Designing a minibinder against an OsmC family peroxiredoxin

The surface in question lies mostly on β-strands in the C-terminal half of an OsmC family peroxiredoxin from Micrococcales, together with nearby loops and a small part of a helix. The binder has 85 residues and three helices. Every structure and binding outcome here comes from a computer prediction, and none is measured.

The target sequence: MTVPTASANKASAERDPGQWLKSVRATGRWEGSMTTLVETRGFTFRTDEPVAVGGNDKSPTPMQYVVGAVNGCVTVVIETVARELGIVVEAIDTSSQAQQDVRGFRGTADVSPHFKNFALTVNLRTPVPESELDTFKRQVEKRCPAINLVRDAGVDFNLVWLISGAEA

The starting binder: GEDEEESEAEEAADFKLSLALPQLIQKKLKSGKITNKSLERAFKLLGMDPARFRFPVAEVEGLDDDPEFQALLEALAENRRRRRQ

The two are predicted to dock like this:
Amino acid sequence: MTVPTASANKASAERDPGQWLKSVRATGRWEGSMTTLVETRGFTFRTDEPVAVGGNDKSPTPMQYVVGAVNGCVTVVIETVARELGIVVEAIDTSSQAQQDVRGFRGTADVSPHFKNFALTVNLRTPVPESELDTFKRQVEKRCPAINLVRDAGVDFNLVWLISGAEA
Amino acid sequence: GEDEEESEAEEAADFKLSLALPQLIQKKLKSGKITNKSLERAFKLLGMDPARFRFPVAEVEGLDDDPEFQALLEALAENRRRRRQ
């Protein structure tokens, strides 16, 4: 199989790559006090802020949802890749943390307002020896949309795998 | 004020220590030189449920043989005790 050239890519581009794109949609309605009611696929959730900054402190902040979505996304990809590779998964726990330079949001320095660094820890319980998980780990890290979104934004991203066996 | 500056410094120190902890846990697991008690303490400091974990820990002569790891665990625990007061 040859690698496409510019001329071959013209012929390939006439196949519509849009057939592989899926829409992800959400709407938001401001409810006052920095609170937004978000709806997506018939599900709802609210974003909020602490009272000290003008919110009601009744829901997580938008950036807290972004952090937690990485936990959720990596879990989905772990299950997906594990099934493809025949790897038994008995438990998945995740912990994540990130820092932001508040001067970016405040506009008081020329720094990015998003995450400066992001640390994700994945605890995976499996009877499979860790020495046999290299392909699995690489596939998860390559195919996780949220991990790649964070990395592609230039964030100092660190992922640590903690593997435990099933035998007690 | 002074309380705000101390609280910000404590949060920054907590973050730095907690950022290093998973990597040190991973190293200790690979070396096999960690007790179950130390590992359970480390997971609690990560906010993870230690009861869900079974690890291939071993009793090794000189079980307190990594003073850097023990110092990190103690620094995190002490910092969090001060923050709860």
């Amino acid at each position: 199989m040859t690698v496409p050239t510019a001329s071959a890519n013209k012929a390939s581009a006439e196949r519509d790559p849009g057939q592989w794109l899926k829409s992800v949609r959400a709407t938001g309605r401001w409810e006052g006090s920095m609170t937004t009611l978000v709806e997506t696929r018939g599900f709802t959730f609210r974003t909020d802020e602490p009272v000290a900054v003008g919110g009601n402190d009744k829901s997580p902040t938008p950036m807290q949802y972004v952090v937690g979505a990485v936990n959720g996304c990596v879990t989905v990809v772990i299950e997906t890749v594990a099934r493809e590779l025949g790897i038994v998964v008995e438990a998945i726990d995740t912990s994540s943390q990130a820092q932001q330079d508040v001067r970016g949001f405040r506009g008081t320095a020329d720094v990015s307002p998003h995450f400066k660094n992001f640390a994700l820890t994945v605890n995976l319980r499996t009877p499979v020896p860790e020495s046999e998980l290299d392909t699995f780990k690489r596939q998860v890290e390559k195919r996780c949309p949220a991990i790649n979104l964070v990395r592609d934004a230039g964030v100092d991203f660190n992922l640590v795998w903690l593997i435990s066996g099933a035998e007690a | 004020g002074e309380d705000e500056e101390e609280s910000e410094a404590e949060e920054a120190a907590d973050f730095k220590l907690s950022l290093a902890l998973p990597q040190l846990i991973q190293k200790k697991l690979k070396s096999g030189k960690i007790t179950n008690k130390s590992l359970e303490r480390a997971f609690k400091l990560l906010g993870m449920d230690p009861a869900r974990f079974r690890f291939p820990v071993a009793e090794v002569e000189g079980l307190d043989d990594d003073p850097e790891f023990q110092a990190l665990l103690e620094a995190l625990a002490e910092n969090r005790r001060r923050r709860r007061q």

Each candidate makes one or more swaps in the reference, meaning the best design so far, and is compared with it. The starting binder is the first reference. It cannot be placed reliably on the target, so no contacts can be assigned to its residues.

Candidate 1 makes F15S+P22I+I25S, replacing three nonpolar residues in the binder's first helix. The binder with these swaps is predicted to underperform the reference. It too lacks a dependable placement, so contacts cannot explain the decline.

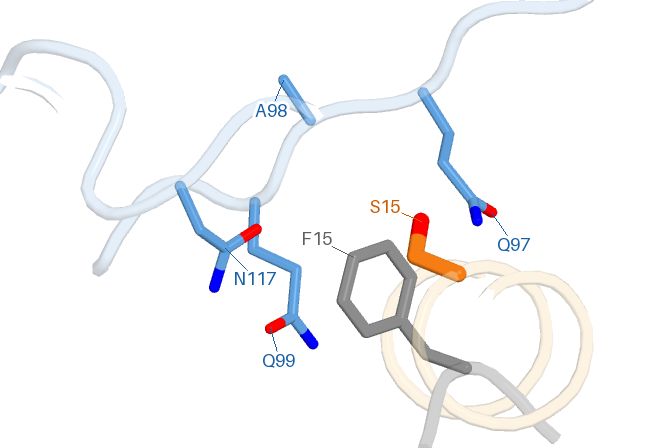
The binder's F15S swap, with the old side chain gray, the new one orange, and target Gln97, Ala98, Gln99 and Asn117 blue. Only one of the repeated predictions is pictured each time, with dashes for its possible hydrogen bonds; a bond that most other predictions lack is treated as absent in the text.

Candidate 2, F15L+Q23Y+Q26V, exchanges a phenylalanine and two glutamines in the same helix. In the prediction, the combination appears detrimental to binding. The added hydrophobic surface at positions 23 and 26 brings no defined interface, and the reference stays.

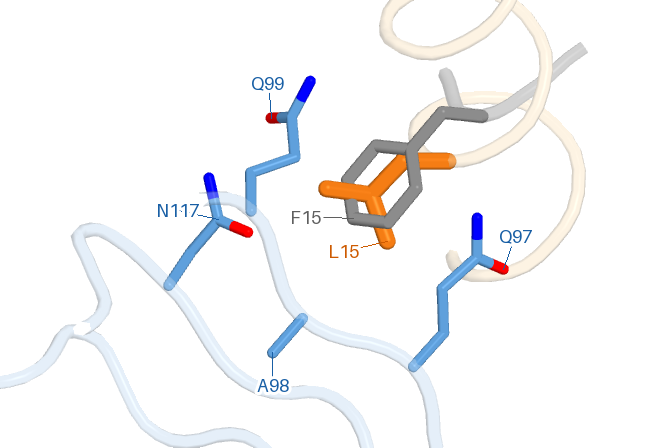
The binder's F15L swap beside target Gln97, Ala98, Gln99 and Asn117.

Candidate 3, F15R+F43K+R52K, turns two helical phenylalanines into positively charged residues and a loop arginine into lysine. Carrying these swaps, the binder is impaired in modelled binding relative to the reference. Its position remains uncertain, and no single swap can be blamed.

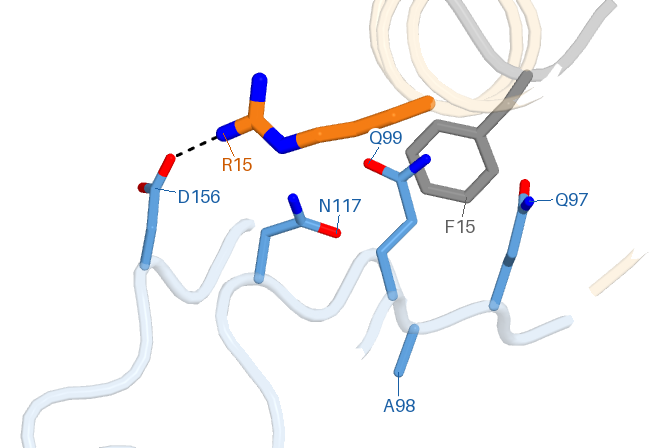
The binder's F15R swap with target Gln97, Gln99, Asn117 and Asp156.

Candidate 4 makes F15L alone. The computed effect on binding is negative. There are still no contacts to read, but leucine is also hydrophobic, which suggests that the size or flat shape of the binder's Phe15 ring matters.

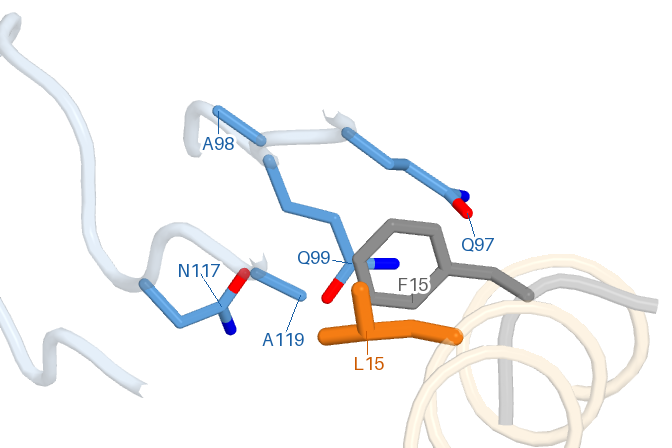
The binder's F15L swap with target Gln97, Gln99, Asn117 and Ala119.

Candidate 5, Q26E+R54N, changes a glutamine in the first helix and a loop arginine, neither with assignable contacts. The pair is expected to improve binding, and this candidate becomes the reference. The binder now has a defined place on the target. Its Asn54 makes backbone-mediated hydrogen bonds with target Ser164 and Ala166, while its Glu26 lies against target Val160 and Leu162, despite the like charge of target Glu130 nearby. Asparagine's short amide suits bonding to an exposed backbone, and glutamate's methylene groups can cover nonpolar side chains. Either swap, or both, could account for the gain.

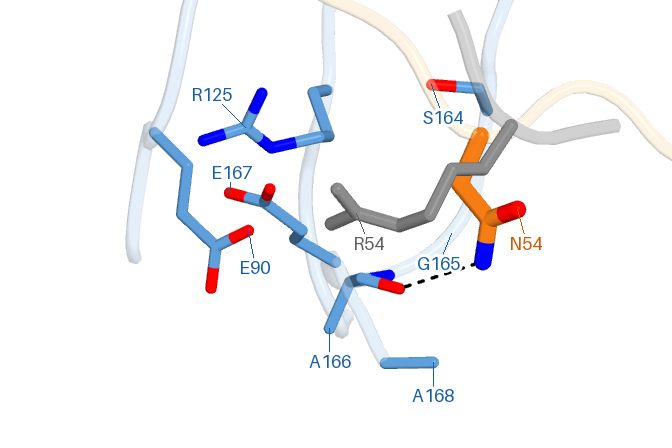
The binder's R54N swap with target Arg125, Ser164, Gly165 and Ala166.

Candidate 6 makes F15S+F53Q+N54Y. In the reference, binder Phe15 rests on target Gln97, Ala98, Gln99 and Asn117. Binder Phe53 covers target Ala91 to Asp93 and Asn123 to Arg125, and Asn54 makes the hydrogen bonds just described. Carrying these swaps, the binder is predicted to bind far worse than the reference. Its defined placement disappears, plausibly because two rings that lie across the strands are removed along with the asparagine amide.

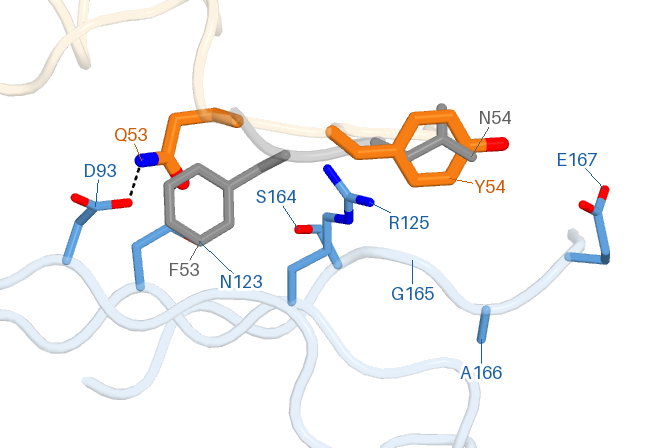
The binder's F53Q+N54Y swaps with target Asp93, Asn123, Arg125, Ser164 and Ala166.

Candidate 7 makes P22A+F43Y. Binder Pro22 touches target Thr121 and Val160, while Phe43, in the binder's second helix, touches target Asn123 and Leu162. The binder with this pair underperforms the reference in the model and can no longer be placed reliably. Tyrosine's hydroxyl may be hard to accommodate in a packed site, though this candidate cannot separate the two swaps.

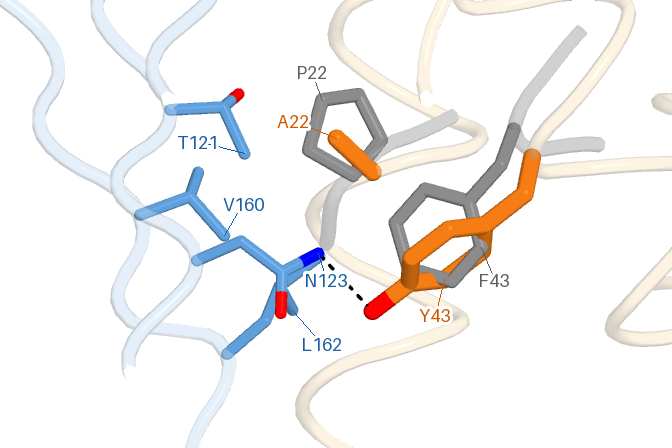
The binder's P22A+F43Y swaps with target Thr121, Asn123, Val160 and Leu162.

Candidate 8 makes E10L+P22A+N36R. Of these binder residues, only Pro22 has lasting contacts, with target Thr121 and Val160. The set appears beneficial to predicted binding and is carried forward. Ala22 keeps the Val160 contact, while Leu10 and Arg36 make no persistent ones. Binder Phe15, Leu29 and Lys30 now reach target Phe118, Leu162 and Glu130, respectively, although hydrogen bonds to target Gln97 and Ser95 are lost.

Alanine favors a helix where proline disrupts one, so the first helix may seat better, but the credit belongs to the set. Since P22A occurs in both a loss and a gain, F43Y becomes the likelier culprit in candidate 7.

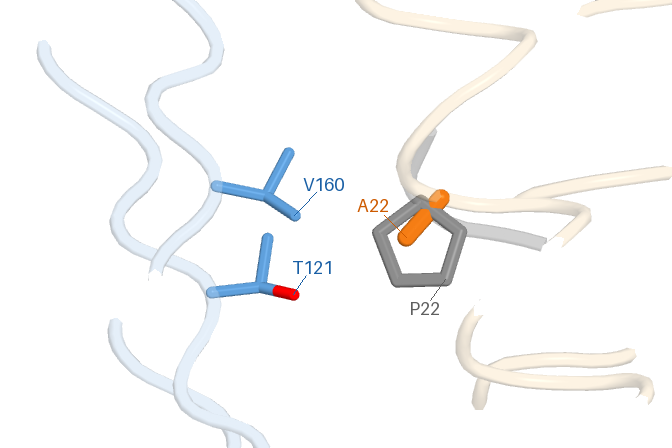
The binder's P22A swap beside target Thr121 and Val160.

Candidate 9 makes S31A in the first helix, where the binder's serine has no regular partner on the target. Carrying S31A, the binder is improved in computed binding relative to the reference, which it replaces. Ala31 also stays out of the interface, while binder Phe53 gains a contact with target Ser164. The benefit is probably indirect, perhaps reflecting alanine's stronger preference for helices.

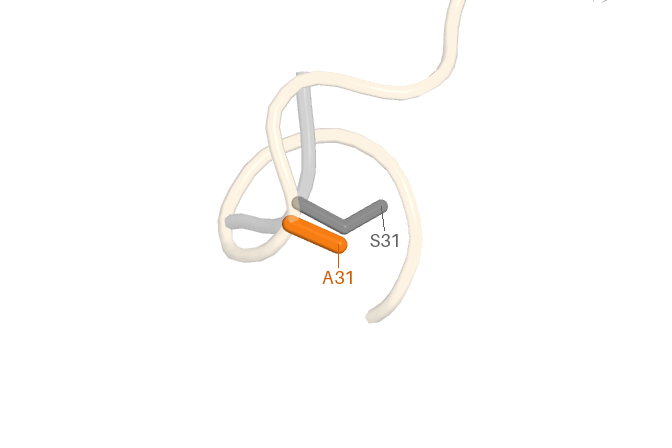
The binder's S31A swap, with no target residue near enough to draw.

Candidate 10 makes P56F, at a binder loop proline that only grazes target Ile163 and Ser164. The predicted effect on binding is strongly negative, and the binder loses its defined position. The large ring may disturb the neighboring loop residues that hold the target, or the loop may miss proline's rigidity.

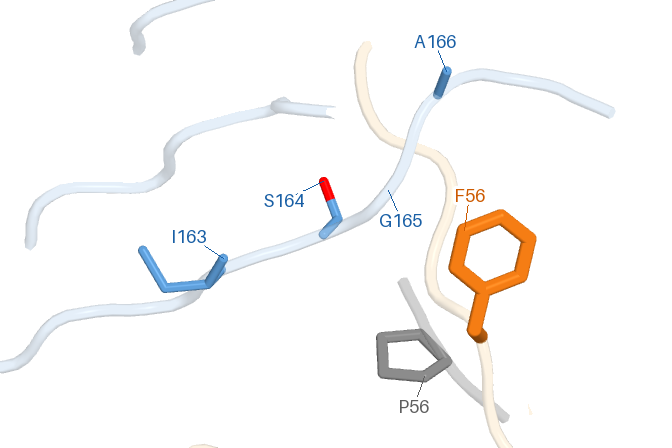
The binder's P56F swap with target Ile163, Ser164, Gly165 and Ala166.

Candidate 11, E8A+P56K+R80Q, changes that same lightly contacting proline and two helical binder residues outside the interface. The combination is expected to improve binding and gives the new reference. None of the new side chains holds a target contact, and binder Phe53 loses its contact with target Ser164, so the contacts do not explain the gain. Proline is evidently dispensable in this setting, which suggests that the trouble with P56F comes from the phenylalanine.

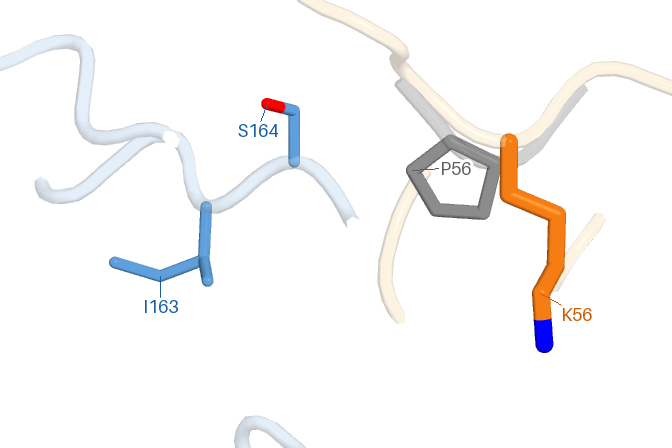
The binder's P56K swap beside target Ile163 and Ser164.

Candidate 12 makes K30Y+F43S+M48Q. Binder Lys30 forms a salt bridge with target Glu130, close to the like charge of target Lys137. Binder Phe43 sits against target Asn123 and Leu162, and binder Met48, in a loop, against target Ser95 and Thr121. Carrying these swaps, the binder is modelled as binding far worse than the reference, with no trustworthy placement. Removing a charge pair and two nonpolar side chains at once is a likely cause, though their shares are unknown.

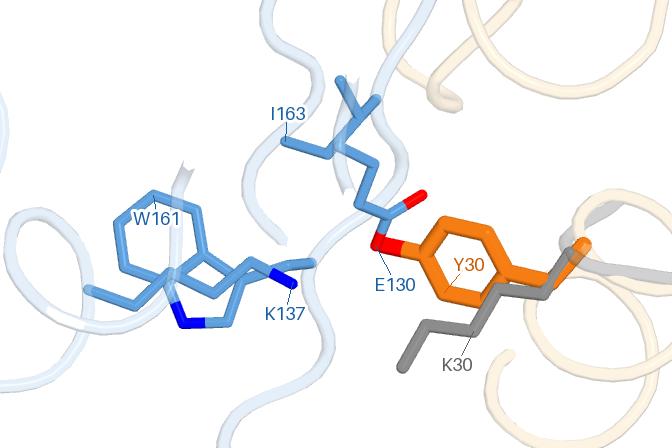
The binder's K30Y swap, overlaid on the reference pose, with target Glu130, Lys137, Trp161 and Ile163.

Candidate 13 makes L19S+R52Y+F53Y. Leu19, in the binder's first helix, touches target Asn158. In the loop, binder Arg52 forms a salt bridge with target Asp93 and a backbone hydrogen bond with target Arg125, at the patch covered by binder Phe53. The binder with these swaps is predicted to underperform the reference by a wide margin, and no clear interface remains. Tyrosine cannot replace arginine's charge, and the smaller residue at 19 or the hydroxyl at 53 may add to the cost.

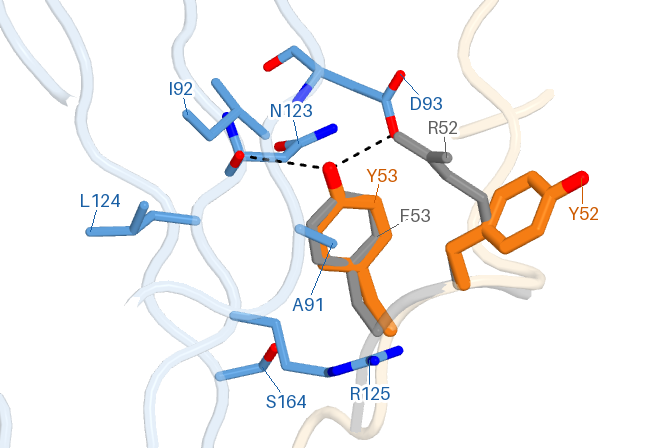
The binder's R52Y+F53Y swaps with target Ala91, Asp93, Asn123 and Arg125.

Candidate 14 makes F55R, where the binder's loop phenylalanine lies on target Asn123, Leu162, Ile163 and Ser164. F55R appears highly detrimental to modelled binding. Arg55 forms a salt bridge with target Glu130, hydrogen-bonds to the backbone of target Ile163, and touches target Ser164 and Glu167. However, it no longer covers Asn123 or Leu162. Among other shifts, binder Lys30 loses its own bridge to Glu130, and binder Glu26 comes off Leu162. The new polar contacts probably fail to repay the lost nonpolar packing, especially as one salt bridge merely replaces another.

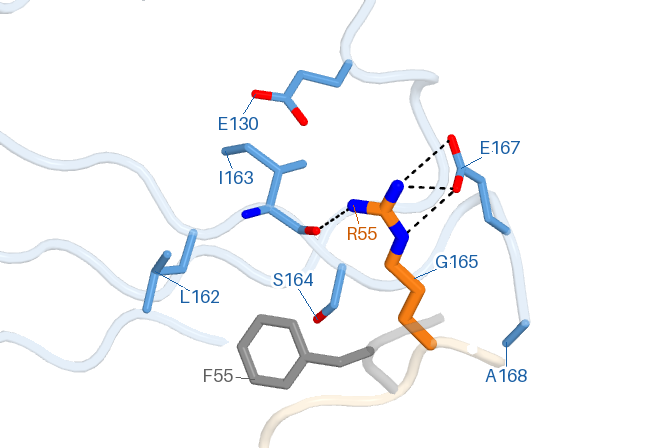
The binder's F55R swap with target Glu130, Leu162, Ile163, Ser164 and Glu167.

Candidate 15 makes E26V. Binder Glu26 lies along target Val160, Trp161 and Leu162, still near the negative charge of target Glu130. Carrying E26V, the binder is severely impaired in predicted binding relative to the reference. Val26 reaches only Leu162, binder Leu29 loses that same partner, and binder Lys30 no longer lies snugly against Glu130. Valine is short and β-branched, so reduced reach and a poorer fit in a helix may outweigh any relief from charge repulsion.

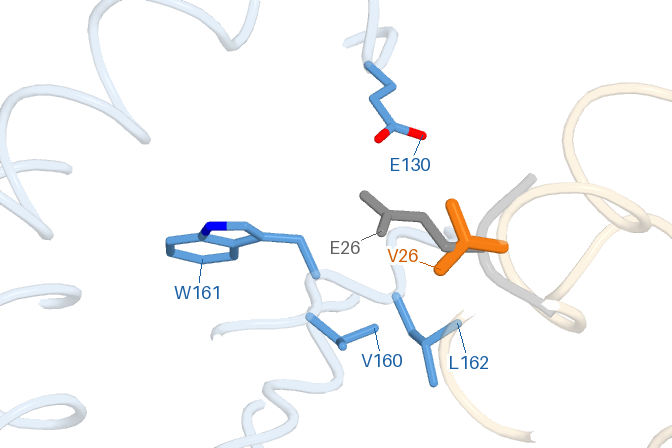
The binder's E26V swap with target Glu130, Val160, Trp161 and Leu162.

Candidate 16 makes E11G+L46V+F53W. Binder Glu11 and Leu46, both helical, just brush target Gln99 and Ser95, respectively, while binder Phe53 covers the strands around target Ile92 and Leu124. The computed effect on binding is strongly negative. Trp53 touches the same residues as Phe53 and Gly11 still brushes Gln99, but Val46 has no lasting contact. Binder Phe55 loses target Asn123, while binder Leu19 gains target Ala119. These small shifts do not explain so large a drop. Glycine and valine may destabilize their helices, or the larger ring may strain the loop.

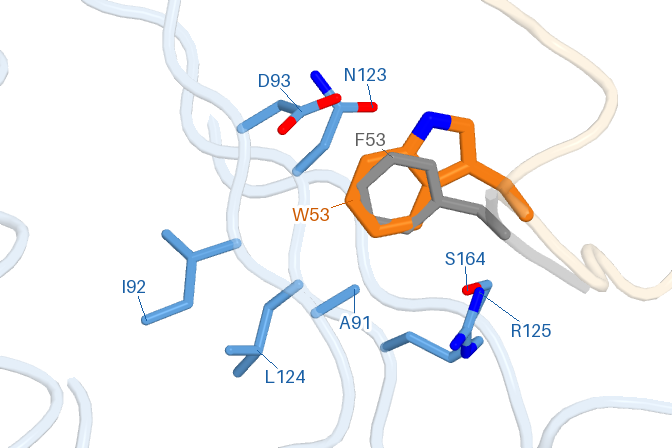
The binder's F53W swap with target Ala91, Ile92, Asp93, Asn123, Leu124 and Arg125.

The best design overall is candidate 11, which accumulates Q26E+R54N, E10L+P22A+N36R, S31A and E8A+P56K+R80Q. It is predicted to bind far better than the starting binder, through a confidently modelled interface.

Its sequence: GEDEEESAALEAADFKLSLALAQLIEKKLKAGKITRKSLERAFKLLGMDPARFNFKVAEVEGLDDDPEFQALLEALAENQRRRRQ

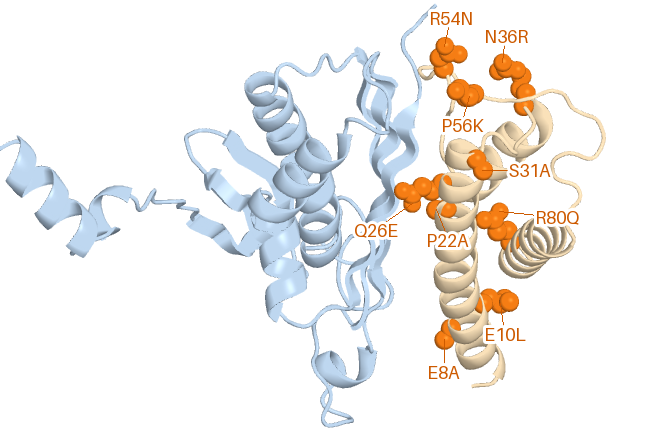
The whole final complex, with the target pale blue, the binder pale orange, and side chains that differ from the start as orange spheres.

Against this target, the predictions favor a binder that spreads nonpolar side chains across the strands and adds polar contacts around them. Phenylalanines carry much of the packing: binder Phe15 near target Ala98 and Phe118, binder Phe53 near target Ile92 and Leu124, and binder Phe43 and Phe55 on target Asn123 and Leu162. Single swaps support the rings at 15 and 55, whereas those at 43 and 53 are tested only in combinations.

Along the binder's first helix, the favored design places a small alanine at 22, a long glutamate at 26, and the aliphatic Ile25 and Leu29 over the target's Val160 to Leu162 stretch. Binder Leu19 and the loop residue Met48 extend the packing. Positive residues at binder positions 30 and 52 pair with target Glu130 and Asp93, respectively, and asparagine at 54 hydrogen-bonds along target Ser164 to Ala166. Away from the interface, alanine is preferred to serine at binder position 31.

The predictions argue against trading the interface rings for polar or charged residues, shortening position 26 to valine, or putting phenylalanine at 56. On this surface, they favor preserving existing packing over gaining a salt bridge or removing a like charge at its expense.